User: The binder covers a mostly helical surface, with adjoining loops, on a bacterial UDP-glucose/GDP-mannose dehydrogenase C-terminal domain-containing protein.

Target: MILSGRRINDGMGAYVAGQLVKQMIKQCIQVQAARVLLMGLTFKENCPDLRNTRVVDIIHELADFNVTVDVFDPHADKDEALLAYGIQPLDQPEEGVYDAVILAVCHREFHDLGIARIRSWGKAEHVLYDLKYMLGNGDADLRL

Starting 66-residue minibinder: DREEREEALDEFLDAYFMYRYTGDPKYAEEAQEALEQLTEEDFKDFKGLQYFANEFKADVEEDLNN

A model of the two together, with the target as the first chain:
Amino acid sequence: MILSGRRINDGMGAYVAGQLVKQMIKQCIQVQAARVLLMGLTFKENCPDLRNTRVVDIIHELADFNVTVDVFDPHADKDEALLAYGIQPLDQPEEGVYDAVILAVCHREFHDLGIARIRSWGKAEHVLYDLKYMLGNGDADLRL
Amino acid sequence: DREEREEALDEFLDAYFMYRYTGDPKYAEEAQEALEQLTEEDFKDFKGLQYFANEFKADVEEDLNN
């Protein structure tokens, strides 16, 4: 699929997905049929607002790479997420199963978890991608 | 040696993603040139690289037919 003529702001999802895939390949992580945990669905941190969230663009682009995305956002109403986007956020991520973890929204709950807990959801080899600079320098494998 | 292999990988994937994003055939040309620099060992060592090479070739073929 080719994204013709889109502005860079409208293409942020494609950029994020591409950078993730590239890093996964470099770390020798199989991209096809990979599982990715996306932390955050809401429009902004500490808020339940799902309207106009750009995070869903990341999900759609990863699906084009045959990647499965699970969403974890304690602020996202499950009925609203399903109705608006066809997304069913997890109650709790499973430990050790993800090929990548993306920090897409900087909820207080995520900050309070800390990097060790967040990485515990990843497989032995995984990519941690910090889109919002929630973590310190050098803590994640990728930053936006 | 590792650094050189990752550069060839980056060149292919960056060009292919730009082609995918823009539709500009100059990126398909760049991706094809970079793809030719990748070796059988690169395809063996970088999991999933073959999938993207196949997707690139399919995208080019589709565009030529449209």

What does that surface offer?

Reply: Target Val21, Ile25, Val31 and Phe65 form a hydrophobic patch, bordered by the positively charged Lys22 and Lys26. Every structure, gain, loss and unchanged result here is computed, not measured.

User: Each candidate alters the parent sequence, meaning the best binder so far. Does arginine 20 to tyrosine favour or disfavour binding?

Reply: It strongly disfavours predicted binding. Arg20 lies against target Phe65 and makes a backbone hydrogen bond with target Leu3. With tyrosine, no reliable binding arrangement emerges, perhaps because a rigid ring cannot follow arginine's flexible path.

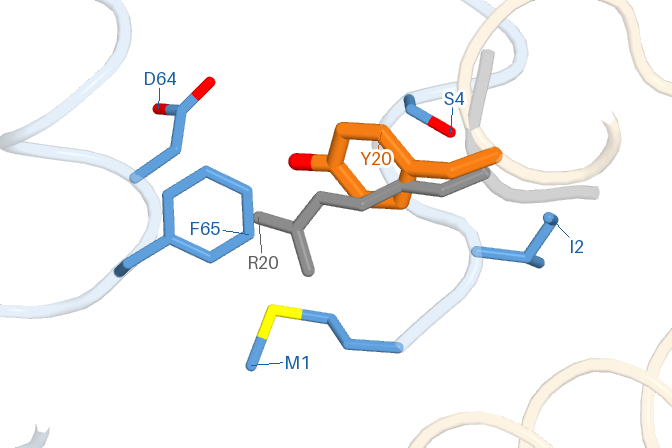
Arginine 20 to tyrosine near target Ile2, Asp64 and Phe65, with the old side chain gray, the new one orange and target residues blue. Each close-up shows one of several predicted models, with close polar atoms joined by dashes; the discussion ignores those that don't recur across predictions.

User: Does the leucine 13 to methionine candidate retain less affinity?

Reply: No, it is predicted to retain about the same, so the parent sequence stays. Both hydrophobic side chains rest on target Lys22 and Ile25, suggesting that methionine does a similar job.

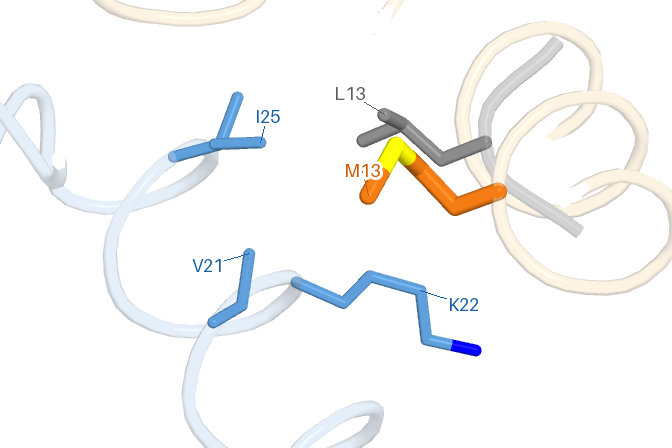
Leucine 13 to methionine beside target Val21, Lys22 and Ile25.

User: Would phenylalanine 46 to asparagine, with aspartate 63 to threonine, hurt binding?

Reply: No, they are expected to help, and both enter the parent sequence. Phe46 leans on target Ile25 and Lys26, whereas Asn46 hydrogen-bonds from its loop to the target's Ile25 backbone and touches its Cys28. Thr63 gives up aspartate's contact with target Ile2. The binder shifts, bringing its Leu49 onto target Ile25. Neither substitution can be credited alone.

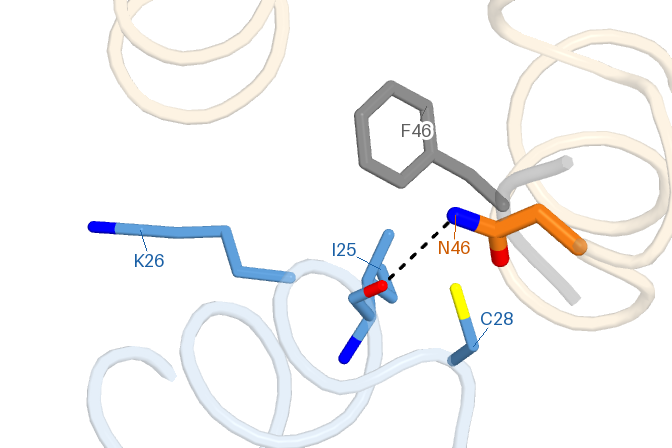
Phenylalanine 46 to asparagine beside target Ile25, Lys26 and Cys28.

User: With aspartate 10 to lysine and asparagine 46 to tryptophan, does the binder become less sticky?

Reply: Yes, far less sticky in the prediction, with no dependable placement. The pair removes Asp10's salt bridge to target Lys26 and Asn46's hydrogen-bonding amide. Charge repulsion, tryptophan's bulk or both could be responsible.

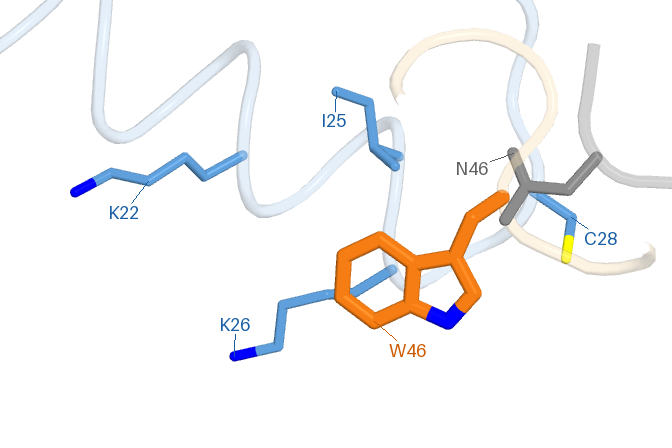
Asparagine 46 to tryptophan, overlaid on the parent's pose, near target Lys22, Ile25, Lys26 and Cys28.

User: Is the effect of glycine 48 to alanine on affinity positive, negative or null?

Reply: Positive, as computed, and it is kept. Gly48 only grazes target Ile25 and Gln30, while alanine's methyl settles on that isoleucine. It probably fills a small gap and may also steady the binder's fourth helix.

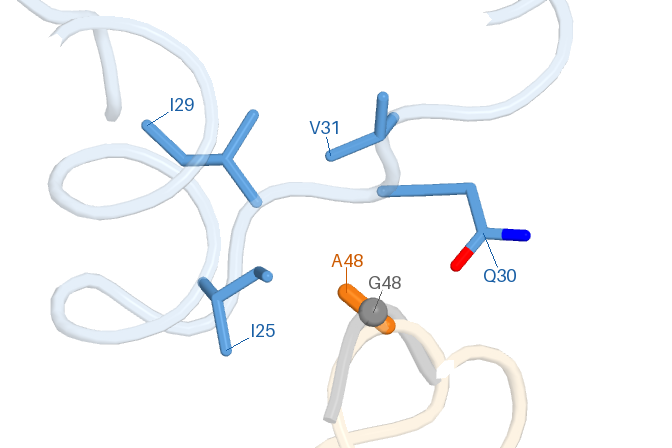
Glycine 48 to alanine among target Ile25, Ile29, Gln30 and Val31.

User: Comment on whether leucine 9 to isoleucine, with phenylalanine 52 to valine, favours binding.

Reply: The pair heavily disfavours modelled binding and yields no trustworthy complex. Leu9 hardly reaches target Lys26, but Phe52 spans the hydrophobic patch, so losing the ring seems the likelier cause.

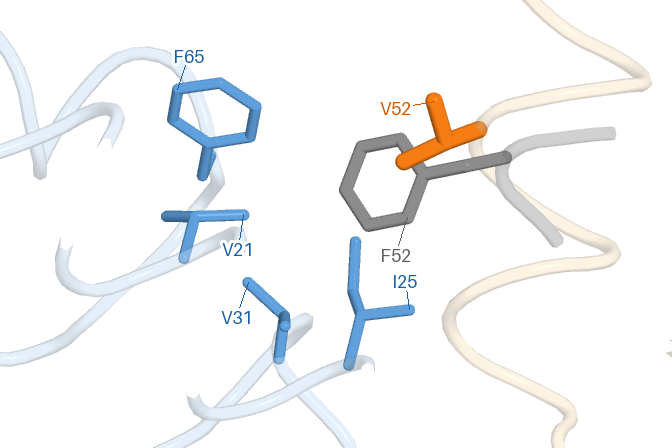
Phenylalanine 52 to valine facing target Val21, Ile25, Val31 and Phe65.

User: Does phenylalanine 52 to valine alone leave less affinity?

Reply: Yes, much less is predicted. The binder moves, and Val52 reaches only Ile25 of the target patch. Valine appears too short to replace the ring in this parent sequence.

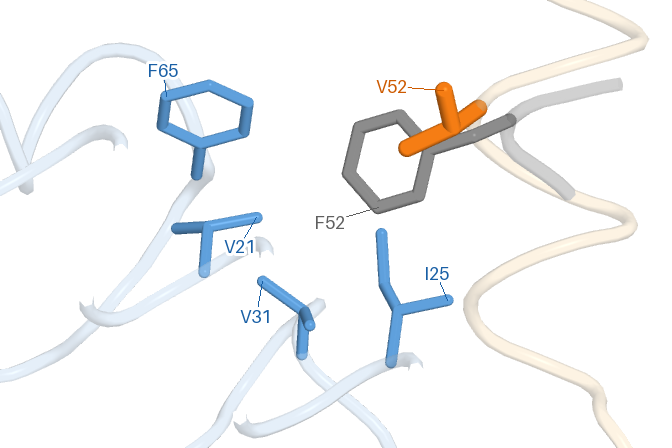
Phenylalanine 52 to valine, alone, with target Val21, Ile25, Val31 and Phe65.

User: Would leucine 9 to isoleucine alone hurt?

Reply: Yes, it is predicted to hurt. Either side chain merely brushes target Lys26, but binder Leu13 loses its contact with that lysine, so the cost may be indirect.

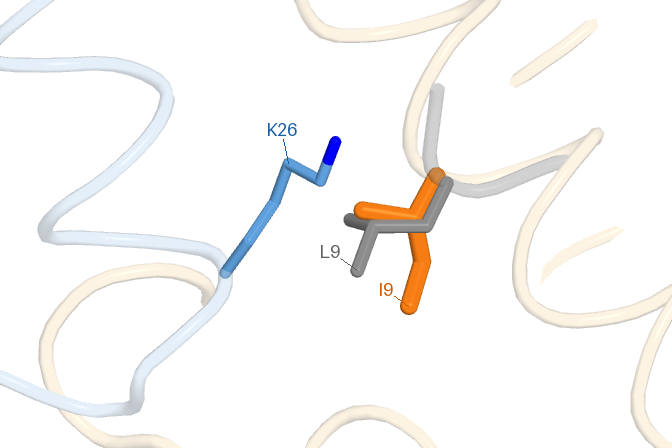
Leucine 9 to isoleucine near target Lys26.

User: With leucine 9 to isoleucine and leucine 13 to valine together, is the binder less sticky?

Reply: No, it is modelled as stickier, and both carry forward. The binder repositions, and Ile9 now presses against target Ile25 and Lys26, which Leu13 previously covered. Val13 keeps only target Lys22, and binder Glu6 gains target Lys26. Shortening position 13 may make room for isoleucine, one turn away on the first helix, to engage.

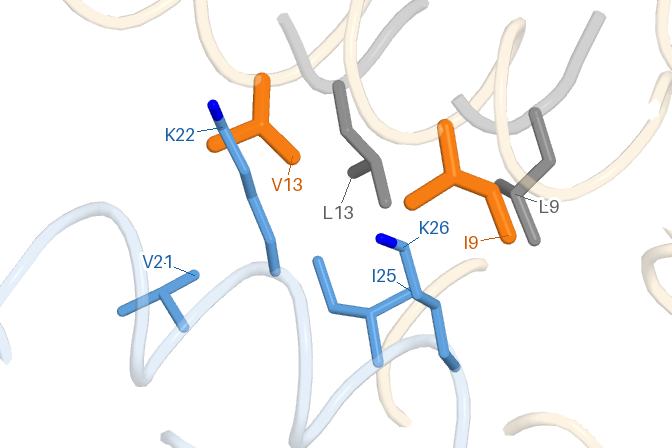
Leucine 13 to valine and leucine 9 to isoleucine against target Val21, Lys22, Ile25 and Lys26.

User: Is the effect of tyrosine 21 to glutamine, with phenylalanine 52 to valine, positive, negative or null?

Reply: The predicted effect is positive, and both are adopted. Binder Tyr21 touches target Arg6 and hydrogen-bonds to target Glu61; Gln21 meets target Ala14 instead. The binder shifts again, its Tyr16 reaches target Phe65, and Val52 covers the whole hydrophobic patch. Valine's fit therefore seems to depend on how the binder sits, which could reflect Gln21, the earlier substitutions at 9 and 13, or both.

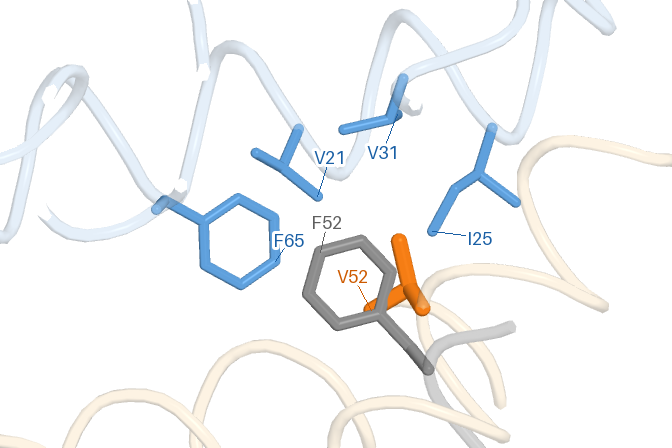
Phenylalanine 52 to valine amid target Val21, Ile25, Val31 and Phe65.

User: Does tyrosine 16 to phenylalanine favour or disfavour binding?

Reply: It favours computed binding and joins the parent sequence. Either ring contacts target Phe65, so shedding the hydroxyl may suit this nonpolar neighbour. The gain comes although binder Arg20 loses target Phe65 and a salt bridge to target Glu61.

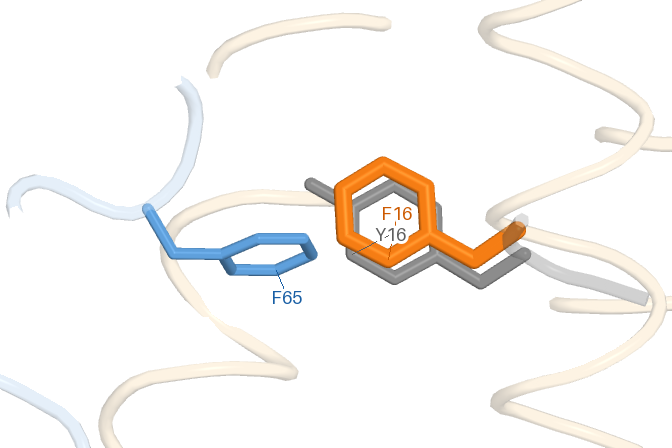
Tyrosine 16 to phenylalanine beside target Phe65.

User: Does the glutamate 6 to glutamine candidate retain less affinity?

Reply: Yes, it is expected to retain less. Both residues touch target Lys26, but glutamine lacks the negative charge that plausibly attracts it. Binder Asn46 also loses target Cys28.

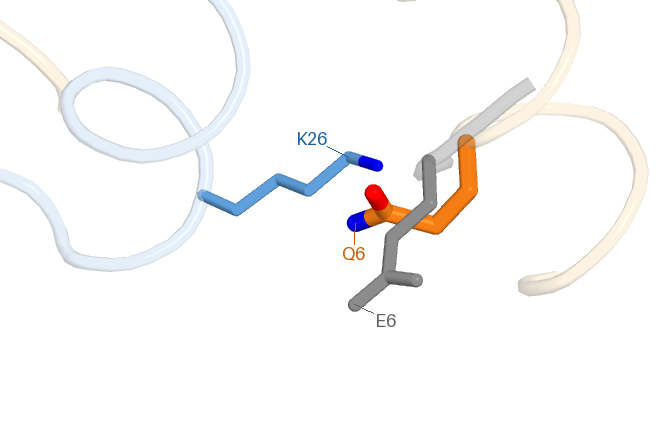
Glutamate 6 to glutamine beside target Lys26.

User: Would aspartate 45 to lysine hurt how the binder sticks?

Reply: No real effect is predicted, and the parent sequence stands. Asp45 just skims target Cys28 and lysine finds no lasting partner, suggesting that charge matters little at this loop position.

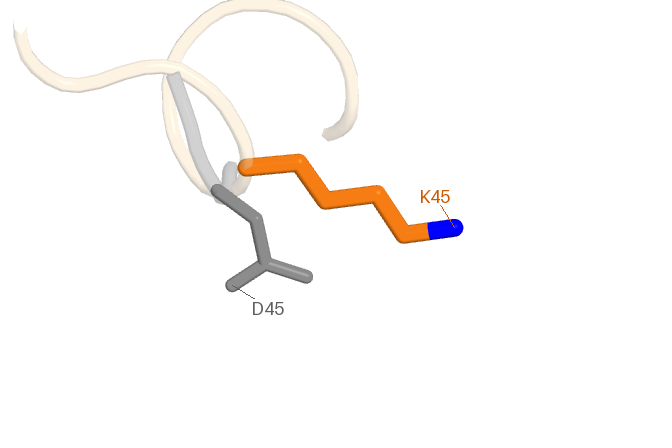
Aspartate 45 to lysine, with no target residue close enough to draw.

User: With glutamate 6 to asparagine and asparagine 46 to serine, is the binder less sticky?

Reply: No, it is modelled as about equally sticky, and neither is kept. Asn6 still meets target Lys26, and Ser46 preserves the hydrogen bond to target Ile25's backbone while losing target Cys28. Charge alone therefore may not explain the glutamine result at position 6, unless serine compensates here.

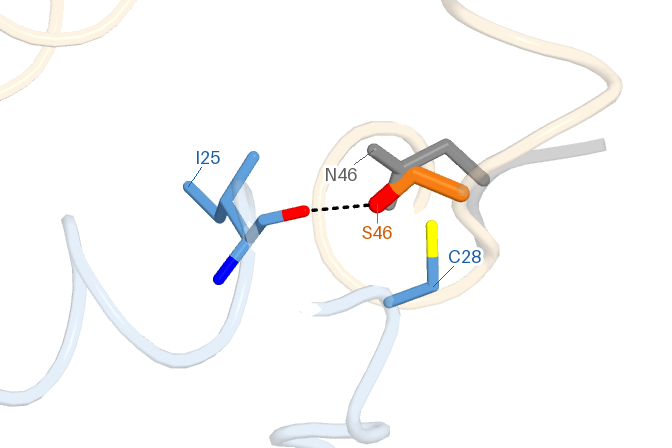
Asparagine 46 to serine near target Ile25 and Cys28.

User: Is the effect of alanine 48 to tryptophan, with glutamate 55 to histidine, positive, negative or null?

Reply: Strongly negative in the prediction. Ala48 touches target Ile25 and Gln30, while Trp48 reaches target Val21, Met24, Ile25, Ile29 and Ala34. His55 replaces a marginal contact, hydrogen-bonding to the target's Asp64 backbone and touching its Phe65. However, binder Arg20 and Tyr51 lose hydrogen bonds to target Asp64 and Asn66, respectively. The added contacts may reflect crowding, though the cause is unresolved.

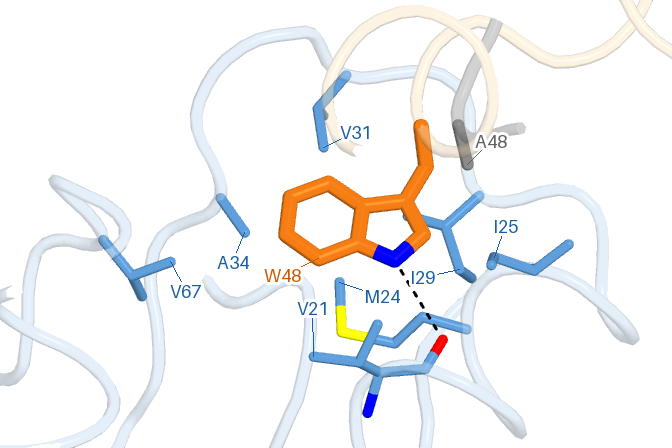
Alanine 48 to tryptophan among target Val21, Met24, Ile25, Ile29, Val31 and Ala34.

User: Does lysine 47 to valine, with leucine 49 to phenylalanine, favour binding?

Reply: It disfavours predicted binding. Val47 contacts target Gln30 more than lysine does, and Phe49, like leucine, sits on target Ile25. But binder Val13 loses target Val21 and binder Asn46 loses target Cys28, hinting at disturbed packing nearby.

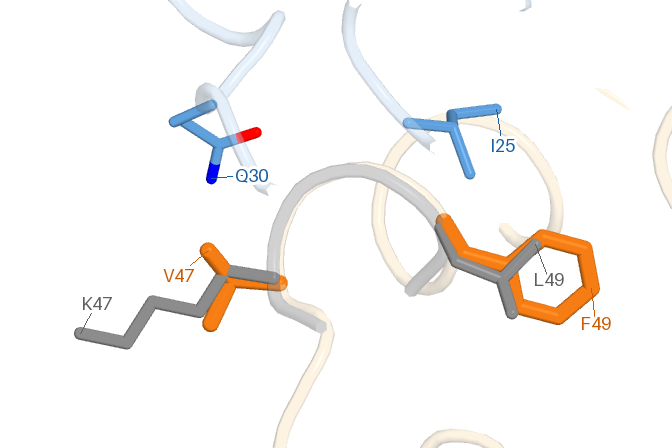
Leucine 49 to phenylalanine and lysine 47 to valine beside target Ile25 and Gln30.

User: Which design comes out best, and what does this target want?

Reply: The best is the candidate that introduces Phe16: DREEREEAIDEFVDAFFMYRQTGDPKYAEEAQEALEQLTEEDFKDNKALQYVANEFKADVEETLNN

It carries Ile9, Val13, Phe16, Gln21, Asn46, Ala48, Val52 and Thr63. It is predicted to bind far better than the start, with a confidently modelled interface.

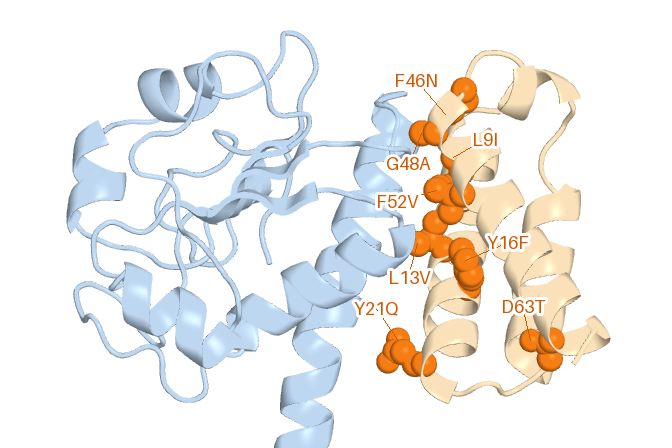
The final complex, with the target pale blue, the binder pale orange and side chains that differ from the start as orange spheres.

The predictions favour closely fitted nonpolar side chains over the target's hydrophobic patch: a small Ala48, aliphatic Ile9, Val13, Leu49 and Val52, and aromatic Phe16, Phe17 and Tyr51 around target Phe65. These choices are coupled, since Ile9 and Val52 each fare worse when introduced alone.

At the rim, they favour acidic Glu6, Asp10 and Asp14 facing target Lys22 and Lys26, and a small hydrogen-bond donor at binder position 46 for target Ile25's backbone. Binder Arg20 and Tyr51 supply hydrogen bonds along target Asp64 to Asn66.

They disfavour tyrosine at binder position 20 and glutamine at 6. Lysine at 10, tryptophan at 46 or 48 and phenylalanine at 49 also merit caution, although each appears only alongside another substitution.